Target: acyl carrier protein from Trypanosomatidae, possibly one domain of it: GSHMNDVLTRVLEVVKNFEKVDASKVTPESHFVKDLGLNALDVVEVVFAIEQEFILDIPDHDAEKIQSIPDAVEYIAQNPMAK

Starting design, an antibody Fv with heavy and light chains, each numbered sequentially from its own first residue: VH: QVQLPESGPRLVKPSETLSLTCSVSGESISRSKGRWTWIRQHPGKGLEWIGNIYYDGSTDYSPSLKTRLTISIDTSKNQFYLRLNSATAADTAVYYCARSGGLLFSGVIYFYFDYVWGQGTTVTVSS VL: DIVMTQSPLSLPVTPGEPASISCRSSQSLYDDDGFINLDWYLQKPGQSPQLLIYLVNLRASGVPDRFSGSGSGTYFTLKISRVEAEDVGVYYCMQDSDGRLTFGQGTKVEIK

Predicted starting complex, target first:
Amino acid sequence: GSHMNDVLTRVLEVVKNFEKVDASKVTPESHFVKDLGLNALDVVEVVFAIEQEFILDIPDHDAEKIQSIPDAVEYIAQNPMAK
Amino acid sequence: QVQLPESGPRLVKPSETLSLTCSVSGESISRSKGRWTWIRQHPGKGLEWIGNIYYDGSTDYSPSLKTRLTISIDTSKNQFYLRLNSATAADTAVYYCARSGGLLFSGVIYFYFDYVWGQGTTVTVSS
Amino acid sequence: DIVMTQSPLSLPVTPGEPASISCRSSQSLYDDDGFINLDWYLQKPGQSPQLLIYLVNLRASGVPDRFSGSGSGTYFTLKISRVEAEDVGVYYCMQDSDGRLTFGQGTKVEIK
Repeated sequence: GSHMNDVLTRVLEVVKNFEKVDASKVTPESHFVKDLGLNALDVVEVVFAIEQEFILDIPDHDAEKIQSIPDAVEYIAQNPMAK
Repeated sequence: QVQLPESGPRLVKPSETLSLTCSVSGESISRSKGRWTWIRQHPGKGLEWIGNIYYDGSTDYSPSLKTRLTISIDTSKNQFYLRLNSATAADTAVYYCARSGGLLFSGVIYFYFDYVWGQGTTVTVSS
Repeated sequence: DIVMTQSPLSLPVTPGEPASISCRSSQSLYDDDGFINLDWYLQKPGQSPQLLIYLVNLRASGVPDRFSGSGSGTYFTLKISRVEAEDVGVYYCMQDSDGRLTFGQGTKVEIK
């Protein structure tokens, strides 16, 4: 399949498995706060879980811009270090 | 939960205009950056795409129907519409409205990836 | 326009056995910078179509994991690992090319 399709699949699974997330509410365009009800600390933890899935160390200035599934997918897909 | 009931006359005379309404509930057309779609299914046949309309009023039309086709939207009523001029017996079908799935990418173009379909309404074009 | 061709058009099945449906596009659906927007729908008898798989391989909400999709380029496959009686109906693949949707002809799955 497409590289983009694979990245989206993995991001969706990470977010669906996050303890405070209702997996049934997760869509490819979900915003972590607005759609999934996460607070600021939860978002940091979700982004950290995404780092672990793709074996990345996302700099703070980039991490703070990741607020949604699309933000994460775009960052990961364009990052040459992502596994 | 999004629902998309179709409504309109079930019998249309040849040469007249086939007109249908899709009433959207459970989601605001004006808030959603989704794509709203008409699809039909001829008796005993497969699915045929008719066209799309977006929240901003822009449209995509099937080339085979384009010259007779108008799709429009009324965000205040949360409805979108199908008009197919100069109806013939070949237009007899079950008509569905649907919300297309898509993905927001780079902040410019949005599509929803989760298609939700209406129940369908049968339109017969006959004398 | 992109033509989608399904095979087989009729697929009699025995519950508990696997099933496979293929879909071939007249042009490559590959997109270097984006997504392959290839979906699978099931239309059960007397119902409207319902989404099973989107973006080649992602299961829609509530779809059991016995359904899987794969493929790339011009060739795509829907697999049912163990067919159940409620899986009968007509399966369609669909591609979306810049808002122009085209469907395969449908594959009728029925109990033999």

Every structure and every binding outcome described here is computed, and none has been measured.

In silico, the affinity of the variant with heavy Tyr112→Glu and light Gly34→His is on par with that of the working design, at this point the starting design, which stays as it was. Heavy 112, in CDR-H3, has no steady contact with the target either as Tyr or as Glu. Light 34, in CDR-L1, hydrogen-bonds through its backbone to the target's Ser2 both before and after. Nearby, light Tyr30 picks up the target's Gly1 while heavy Phe105 lets go of the target's Met4. The likely reason for the tie is that neither original side chain was doing much at the interface.

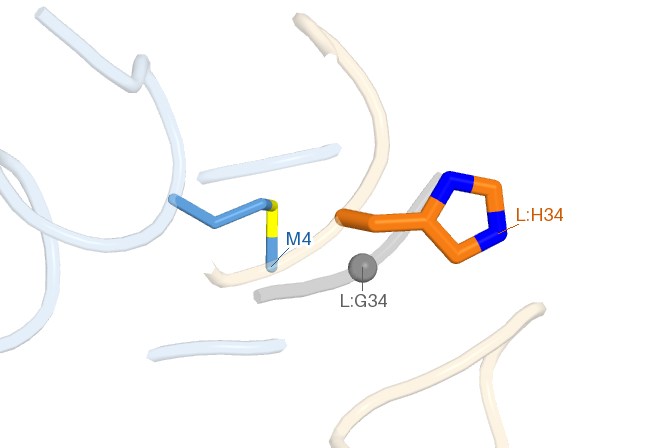
Close-up of light Gly34→His, with the old side chain in gray, the new one in orange and the target's Met4 in blue. Here and below, any dashes link polar atoms that lie close in one sampled model; the text counts only contacts that most of the models share.

The binder bearing light Phe35→Val and light Ile36→Asn is predicted to engage the target less tightly than the working design does, and neither swap is kept. Both residues sit in CDR-L1. Phe35 packs on the target's helical Met4, Asn5 and Leu8; Ile36 packs on the target's Ser2, and its backbone hydrogen-bonds to Asn5. The variant's modelled pose is too uncertain to read new contacts from. A plausible cause is lost greasy surface, since Val is smaller than Phe and Asn is polar, but the two swaps can't be separated.

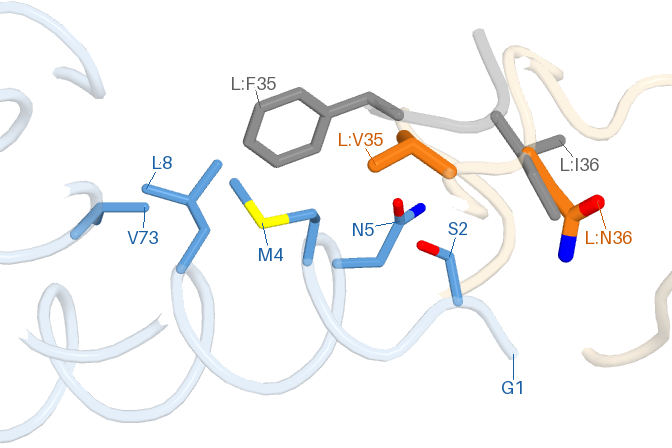
Close-up of light Phe35→Val and light Ile36→Asn, the variant laid onto the earlier design's pose, with the target's Gly1, Ser2, Met4, Asn5, Leu8 and Val73.

Scored in silico: light Phe35→Pro with light Leu55→Arg. Verdict: a predicted loss, so the working design is unchanged. Phe35 is the same CDR-L1 residue that packs on the target's Met4, Asn5 and Leu8. Leu55, in CDR-L2, reaches the target's Asn5 with a backbone hydrogen bond. Again the model doesn't settle on a dependable pose, so the fate of these contacts is unknown. Pro is smaller than Phe and stiffens the backbone, which may suit this loop poorly; the share owed to Arg55 is unclear.

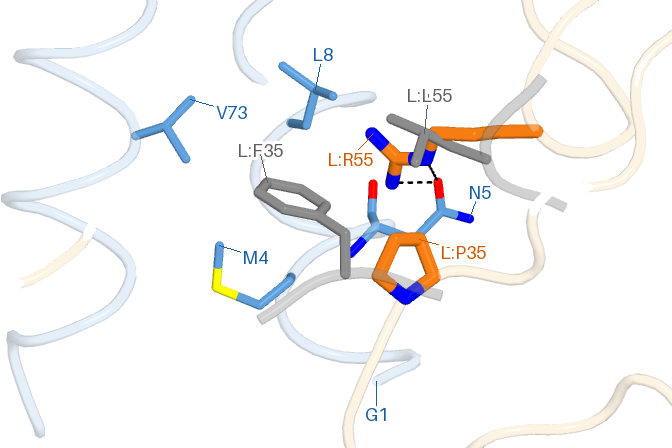
Close-up of light Phe35→Pro and light Leu55→Arg, with the target's Gly1, Met4, Asn5, Leu8 and Val73.

Mutant: heavy Ser106→Phe, light Phe35→Leu, light Leu58→Gln; predicted classification: affinity-enhancing. All three swaps carry forward. In CDR-H3, Ser106 had a hydrogen bond to the target's Glu74; Phe106 bonds to Glu74 through its backbone and also packs on Glu74 and Gln78. Light Leu35 still packs on Met4 and Asn5. In CDR-L2, Leu58 packed on the target's Thr9 and Leu12 as well as Leu8, whereas Gln58 keeps Leu12 and hydrogen-bonds to Glu13 and Lys16. The added aromatic surface at heavy 106 may help, though the three swaps are not tested apart.

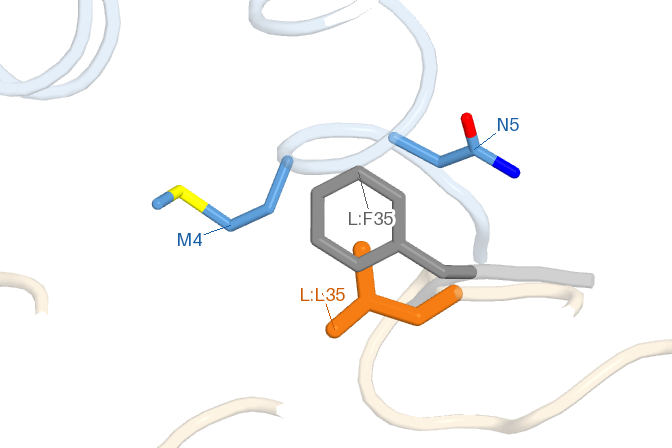
Close-up of light Phe35→Leu, the old binder laid onto the new pose, with the target's Met4 and Asn5.

In terms of binding the target, heavy Phe105→Leu with light Asn57→Leu presumably makes the binder far superior to the working design, and both swaps are kept. In CDR-H3, Phe105 packs on the target's Met4, Leu8, Pro70, Val73 and Glu74; Leu105 holds on to Met4, Pro70 and Val73. In CDR-L2, Asn57 only grazes the target's Thr9, while Leu57 packs on both Asn5 and Thr9. Heavy Tyr112 now packs on the target's Pro28 and hydrogen-bonds to Glu29. Perhaps the smaller Leu105 lets the loop settle more favorably; which swap matters more is open.

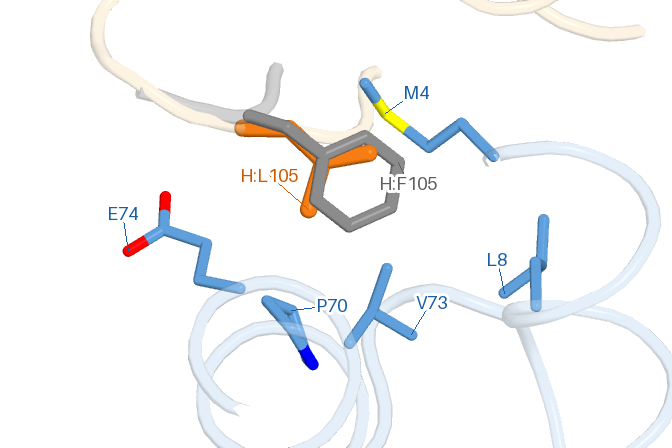
Close-up of heavy Phe105→Leu, with the target's Met4, Leu8, Pro70, Val73 and Glu74.

With light Leu35→Ile and light Ile36→Leu, the overall complex seems far more loosely bound in the prediction, and the working design stands. These neighbors in CDR-L1 have swapped identities. Leu35 packs on the target's Met4, Asn5 and Leu8, but Ile35 keeps only Met4. Leu36 retains the backbone hydrogen bond to Asn5 and loses Ile36's packing on Ser2. Heavy Tyr112 also loses the target's Pro28 and Glu29. Greasiness is essentially unchanged, so side-chain shape is the likelier issue, with the two positions' shares unresolved.

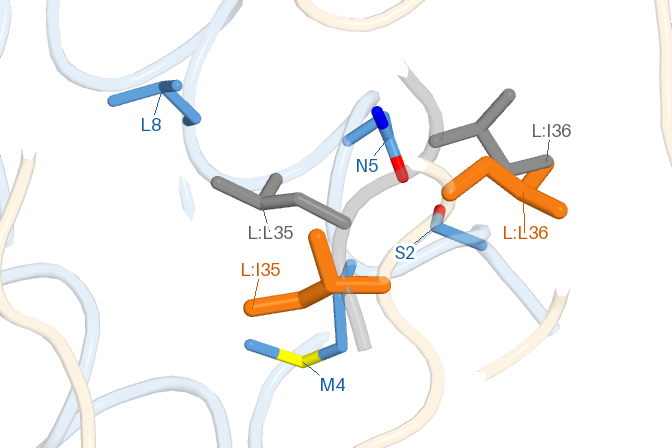
Close-up of light Leu35→Ile and light Ile36→Leu, with the target's Ser2, Met4, Asn5 and Leu8.

In silico, the affinity of the variant with heavy Leu103→Val and light Leu35→Glu declines sharply relative to the working design, which is retained. In CDR-H3, Leu103 packs on the target's Pro28 and Pro70; Val103 touches Pro28 and Glu29 instead. In CDR-L1, Glu35 trades Met4, Asn5 and Leu8 for Gly1 and Ser2. The whole pose shifts, and the backbone hydrogen bonds from light Ile36 and Leu55 to the target's Asn5 disappear. A charged side chain is a poor stand-in for a greasy one packed on Met4 and Leu8, which probably accounts for part of the loss.

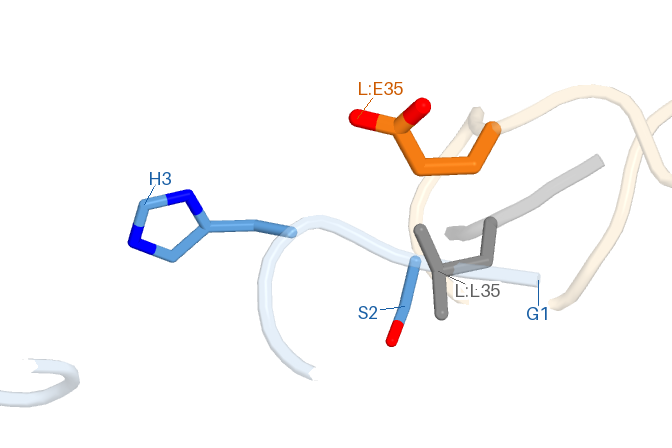
Close-up of light Leu35→Glu, the old binder laid onto the new pose, with the target's Gly1, Ser2 and His3.

The binder bearing heavy Phe106→Met and light Val56→Asn is predicted to engage the target far less tightly than the working design does, so neither swap is adopted. Phe106, in CDR-H3, packs on the target's Met4, Glu74, Ala77 and Gln78. Met106 keeps Glu74, Gln78 and the backbone hydrogen bond to Glu74, but not Met4 or Ala77. Light Val56, in CDR-L2, hardly meets the target's Asn5, and Asn56 has no steady contact. Heavy Tyr112 again loses Pro28 and Glu29. Met lacks the broad aromatic face of Phe, a likely contributor.

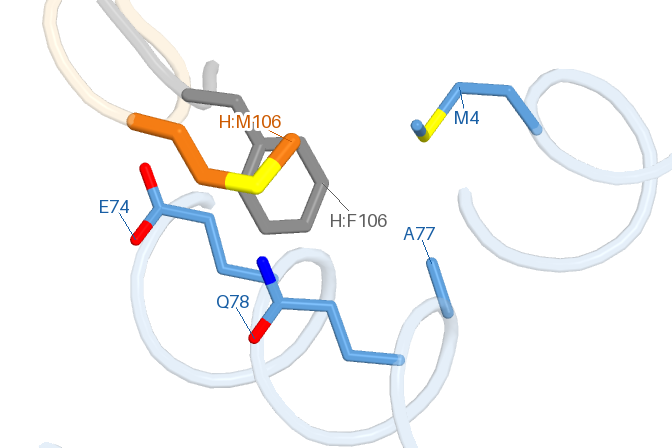
Close-up of heavy Phe106→Met, with the target's Met4, Glu74, Ala77 and Gln78.

Scored in silico: heavy Phe106→Ser, light Leu35→Phe and light Leu57→Asn. Verdict: a large predicted loss, with nothing carried forward. This restores the starting residue at all three positions. It gives up Phe106's packing on the target's Met4, Glu74, Ala77 and Gln78, and Leu57's packing on Asn5 and Thr9, while Phe replaces Leu beside Met4, Asn5 and Leu8. No trustworthy pose emerges to show what replaces these contacts. Two of the swaps put small or polar groups where greasy ones packed, which plausibly weakens the interface.

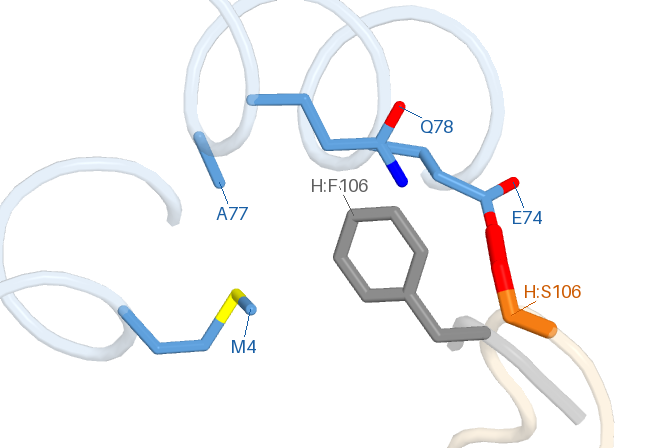
Close-up of heavy Phe106→Ser, with the target's Met4, Glu74, Ala77 and Gln78.

Mutant: heavy Asp114→Tyr, light Ile36→Tyr; predicted classification: strongly affinity-reducing. The working design doesn't change. Asp114, in CDR-H3, just brushes the target's Thr27, and Tyr114 has no steady contact. The clearer change is in CDR-L1: Ile36 packs on the target's Ser2 and hydrogen-bonds to Asn5 through its backbone, and Tyr36 does neither. Light Leu35 also loses Leu8, and light Leu57 loses Asn5. Tyr is much bulkier than Ile, so crowding at light 36 is a reasonable guess.

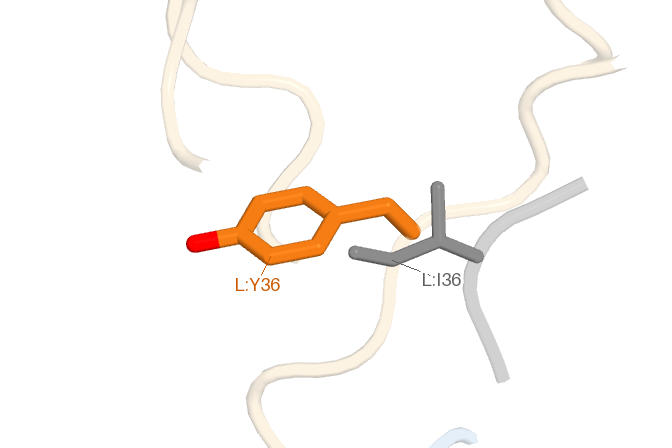
Close-up of light Ile36→Tyr, the old binder laid onto the new pose, with no target residue close enough to be drawn.

In terms of binding the target, light Leu35→Asp with light Tyr54→Met presumably makes the binder far inferior to the working design, which remains in place. Asp35 packs on the target's Gly1 and Ser2 and hydrogen-bonds to Ser2, including its backbone, but abandons Met4, Asn5 and Leu8. Tyr54, a framework residue, packs on the target's Pro28; Met54 finds no steady partner. The pose shifts here too. New polar bonds at Ser2 apparently don't repay the greasy contact given up by a charged residue at light 35.

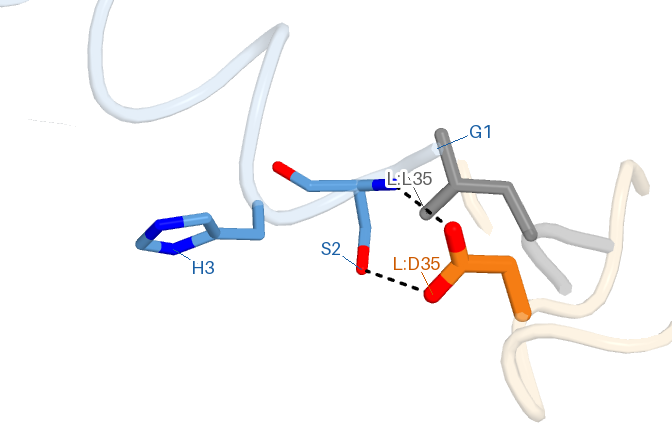
Close-up of light Leu35→Asp, the old binder laid onto the new pose, with the target's Gly1, Ser2 and His3.

With heavy Leu103→Met, heavy Leu105→Asp and light Gly34→Leu, the overall complex seems far more loosely bound in the prediction, and all three swaps are dropped. Met103 exchanges Leu103's packing on the target's Pro28 and Pro70 for a backbone hydrogen bond to Glu29. Asp105 loses Met4, Pro70 and Val73 outright. Light Leu34 lacks Gly34's backbone bond to Ser2, and heavy Phe106 comes away from Ala77 and Gln78. Placing a charge where Leu105 met greasy target residues is a likely problem, though not an isolated one.

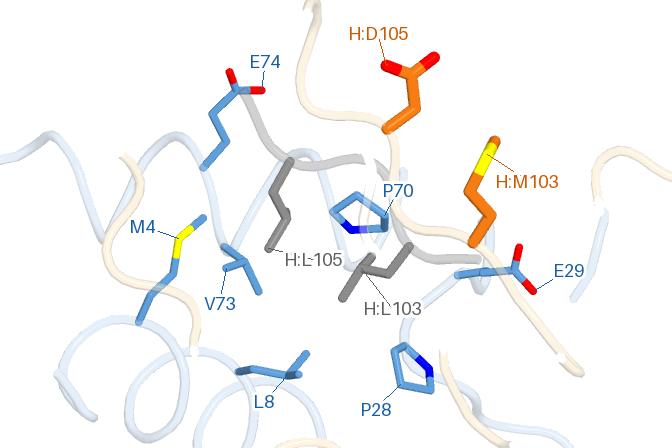
Close-up of heavy Leu103→Met and heavy Leu105→Asp, with the target's Met4, Leu8, Pro28, Glu29, Pro70, Val73 and Glu74.

In silico, the affinity of the variant with heavy Tyr115→Gly and light Gln58→Thr improves over the working design, and both swaps are kept. Heavy 115, in CDR-H3, has no steady target contact as either residue. In CDR-L2, Gln58 packs on the target's Leu12 and hydrogen-bonds to Thr9 and Glu13; the shorter Thr58 only skims Thr9 and Leu12. Light Leu57 gains packing on the target's Asp6. On balance these contacts don't explain the gain, and neither swap can be credited alone.

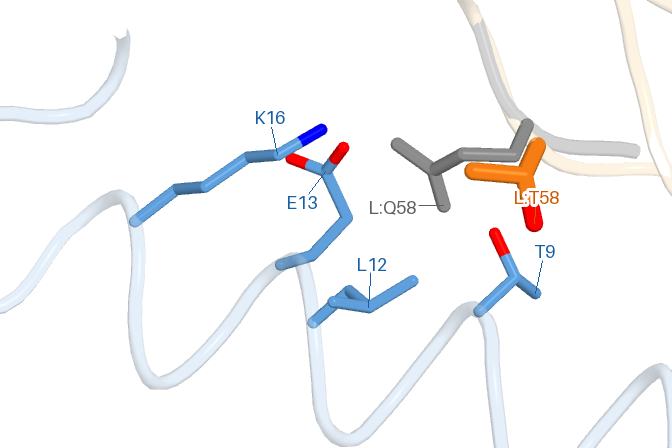
Close-up of light Gln58→Thr, with the target's Thr9, Leu12, Glu13 and Lys16.

The binder bearing heavy Phe106→Ser and light Leu35→Phe is predicted to engage the target less tightly than the working design does, so the design keeps Phe106 and Leu35. Ser106 makes hydrogen bonds to the target's Glu74 with both backbone and side chain, but no longer packs on Met4, Ala77 or Gln78. Phe35 touches the same Met4, Asn5 and Leu8 as Leu35. Heavy Leu105 also loses Met4. The missing aromatic surface at heavy 106 is the more visible deficit.

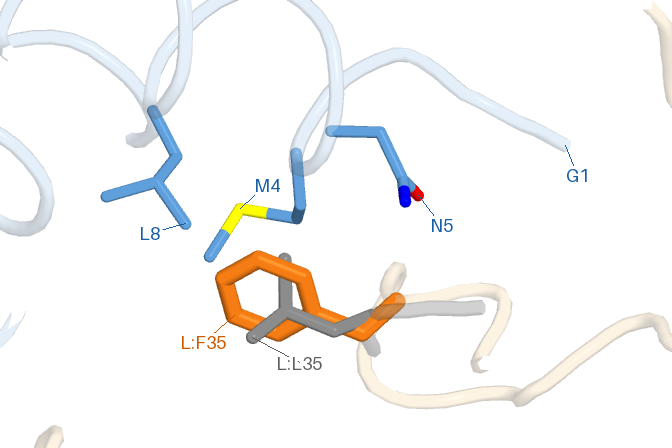
Close-up of light Leu35→Phe, with the target's Gly1, Met4, Asn5 and Leu8.

Scored in silico: heavy Leu105→Asn with heavy Phe106→Lys. Verdict: a large predicted loss, leaving the working design as it was. Leu105 packs on the target's Met4, Pro70 and Val73, and Phe106 on Met4, Glu74, Ala77 and Gln78. The modelled pose is too unsure to say where Asn105 and Lys106 go. Lys could in principle pair with the acidic Glu74, but any such benefit evidently doesn't offset replacing two adjacent greasy side chains with polar ones.

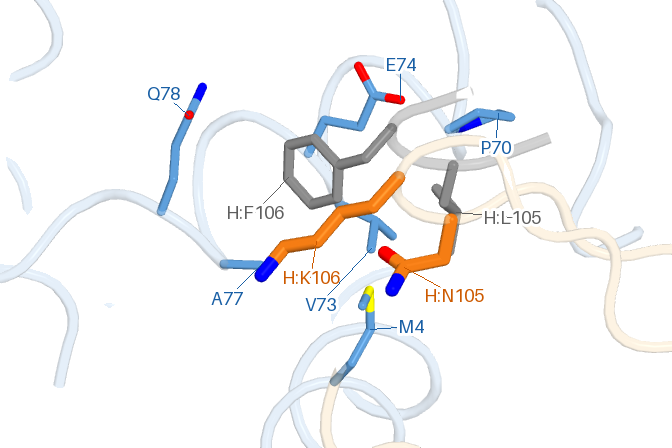
Close-up of heavy Phe106→Lys and heavy Leu105→Asn, the variant laid onto the earlier design's pose, with the target's Met4, Pro70, Val73, Glu74, Ala77 and Gln78.

Mutant: heavy Leu105→Phe, heavy Phe106→Ser, heavy Tyr110→Thr; predicted classification: affinity-reducing. None of the three is kept. Phe105 holds the target's Met4, Pro70 and Val73 and adds Glu74. Ser106 again hydrogen-bonds to Glu74 but gives up the wider packing of Phe106. Position 110 has no steady contact before or after. Heavy Leu103 loses Leu8 and Pro70 while gaining Glu29. Moving the aromatic ring from 106 to 105 doesn't seem to compensate for its absence at 106.

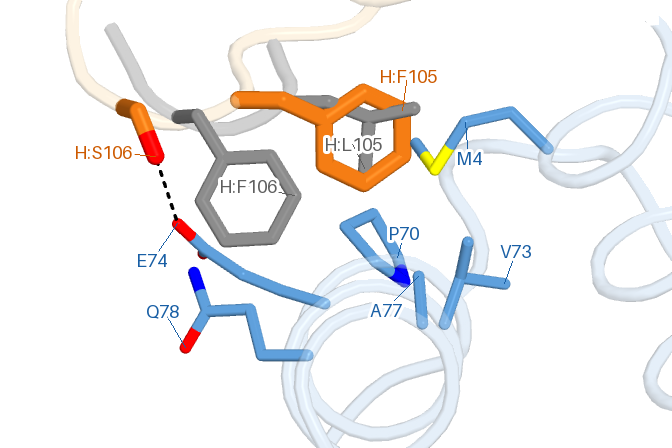
Close-up of heavy Leu105→Phe and heavy Phe106→Ser, with the target's Met4, Pro70, Val73, Glu74, Ala77 and Gln78.

In terms of binding the target, heavy Leu103→Phe, heavy Leu105→Phe and heavy Phe106→Ser together presumably make the binder far inferior to the working design, which is unchanged. Phe103 packs on the target's Pro28, Glu29 and Pro70 but misses Leu8. Phe105 keeps Met4 and gains Glu74, losing Pro70 and Val73. Ser106 is left with a hydrogen bond to Gln78. Two bulky rings at 103 and 105 may fit this surface less well than two Leu residues, though Ser106 is also part of the change.

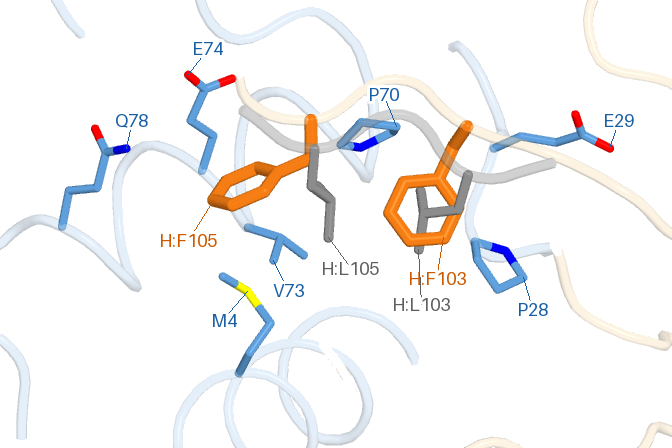
Close-up of heavy Leu105→Phe and heavy Leu103→Phe, with the target's Met4, Pro28, Glu29, Pro70, Val73, Glu74 and Gln78.

The overall best is the design carrying heavy Phe105→Leu, Ser106→Phe and Tyr115→Gly with light Phe35→Leu, Asn57→Leu and Leu58→Thr, predicted to bind far better than the start: VH: QVQLPESGPRLVKPSETLSLTCSVSGESISRSKGRWTWIRQHPGKGLEWIGNIYYDGSTDYSPSLKTRLTISIDTSKNQFYLRLNSATAADTAVYYCARSGGLLLFGVIYFYFDGVWGQGTTVTVSS VL: DIVMTQSPLSLPVTPGEPASISCRSSQSLYDDDGLINLDWYLQKPGQSPQLLIYLVLTRASGVPDRFSGSGSGTYFTLKISRVEAEDVGVYYCMQDSDGRLTFGQGTKVEIK

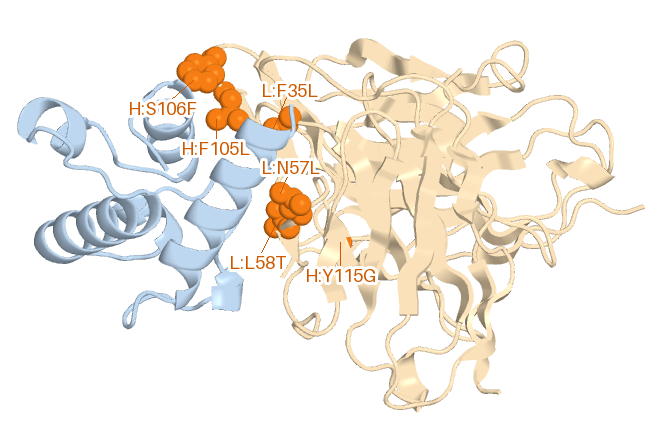
The whole final complex, target in pale blue and binder in pale orange, with the side chains that differ from the start as orange spheres.

The predictions favor a greasy, closely fitted binder on this target. In CDR-H3, they favor Leu at heavy 103, against Pro28, Pro70 and Leu8, and Leu at heavy 105, against Met4, Pro70 and Val73. Heavy 106 wants Phe, lying over Met4, Glu74, Ala77 and Gln78; every variant with Met, Ser or Lys there fares worse, always alongside another swap. In CDR-L1, Leu at light 35 suits Met4, Asn5 and Leu8, and acids there go with a shifted pose and large losses. Ile at light 36 is best left alone, and Leu at light 57 looks useful beside Asn5, Asp6 and Thr9. Heavy Tyr112 is worth keeping for Pro28 and Glu29, although its replacement was tried only before those contacts formed. Light 58 looks more forgiving, having changed twice within improved variants. What to avoid is charge or polarity at heavy 105 and light 35, and the assumption that a new hydrogen bond will pay for lost packing. Most swaps came in company, so these are leanings rather than rules.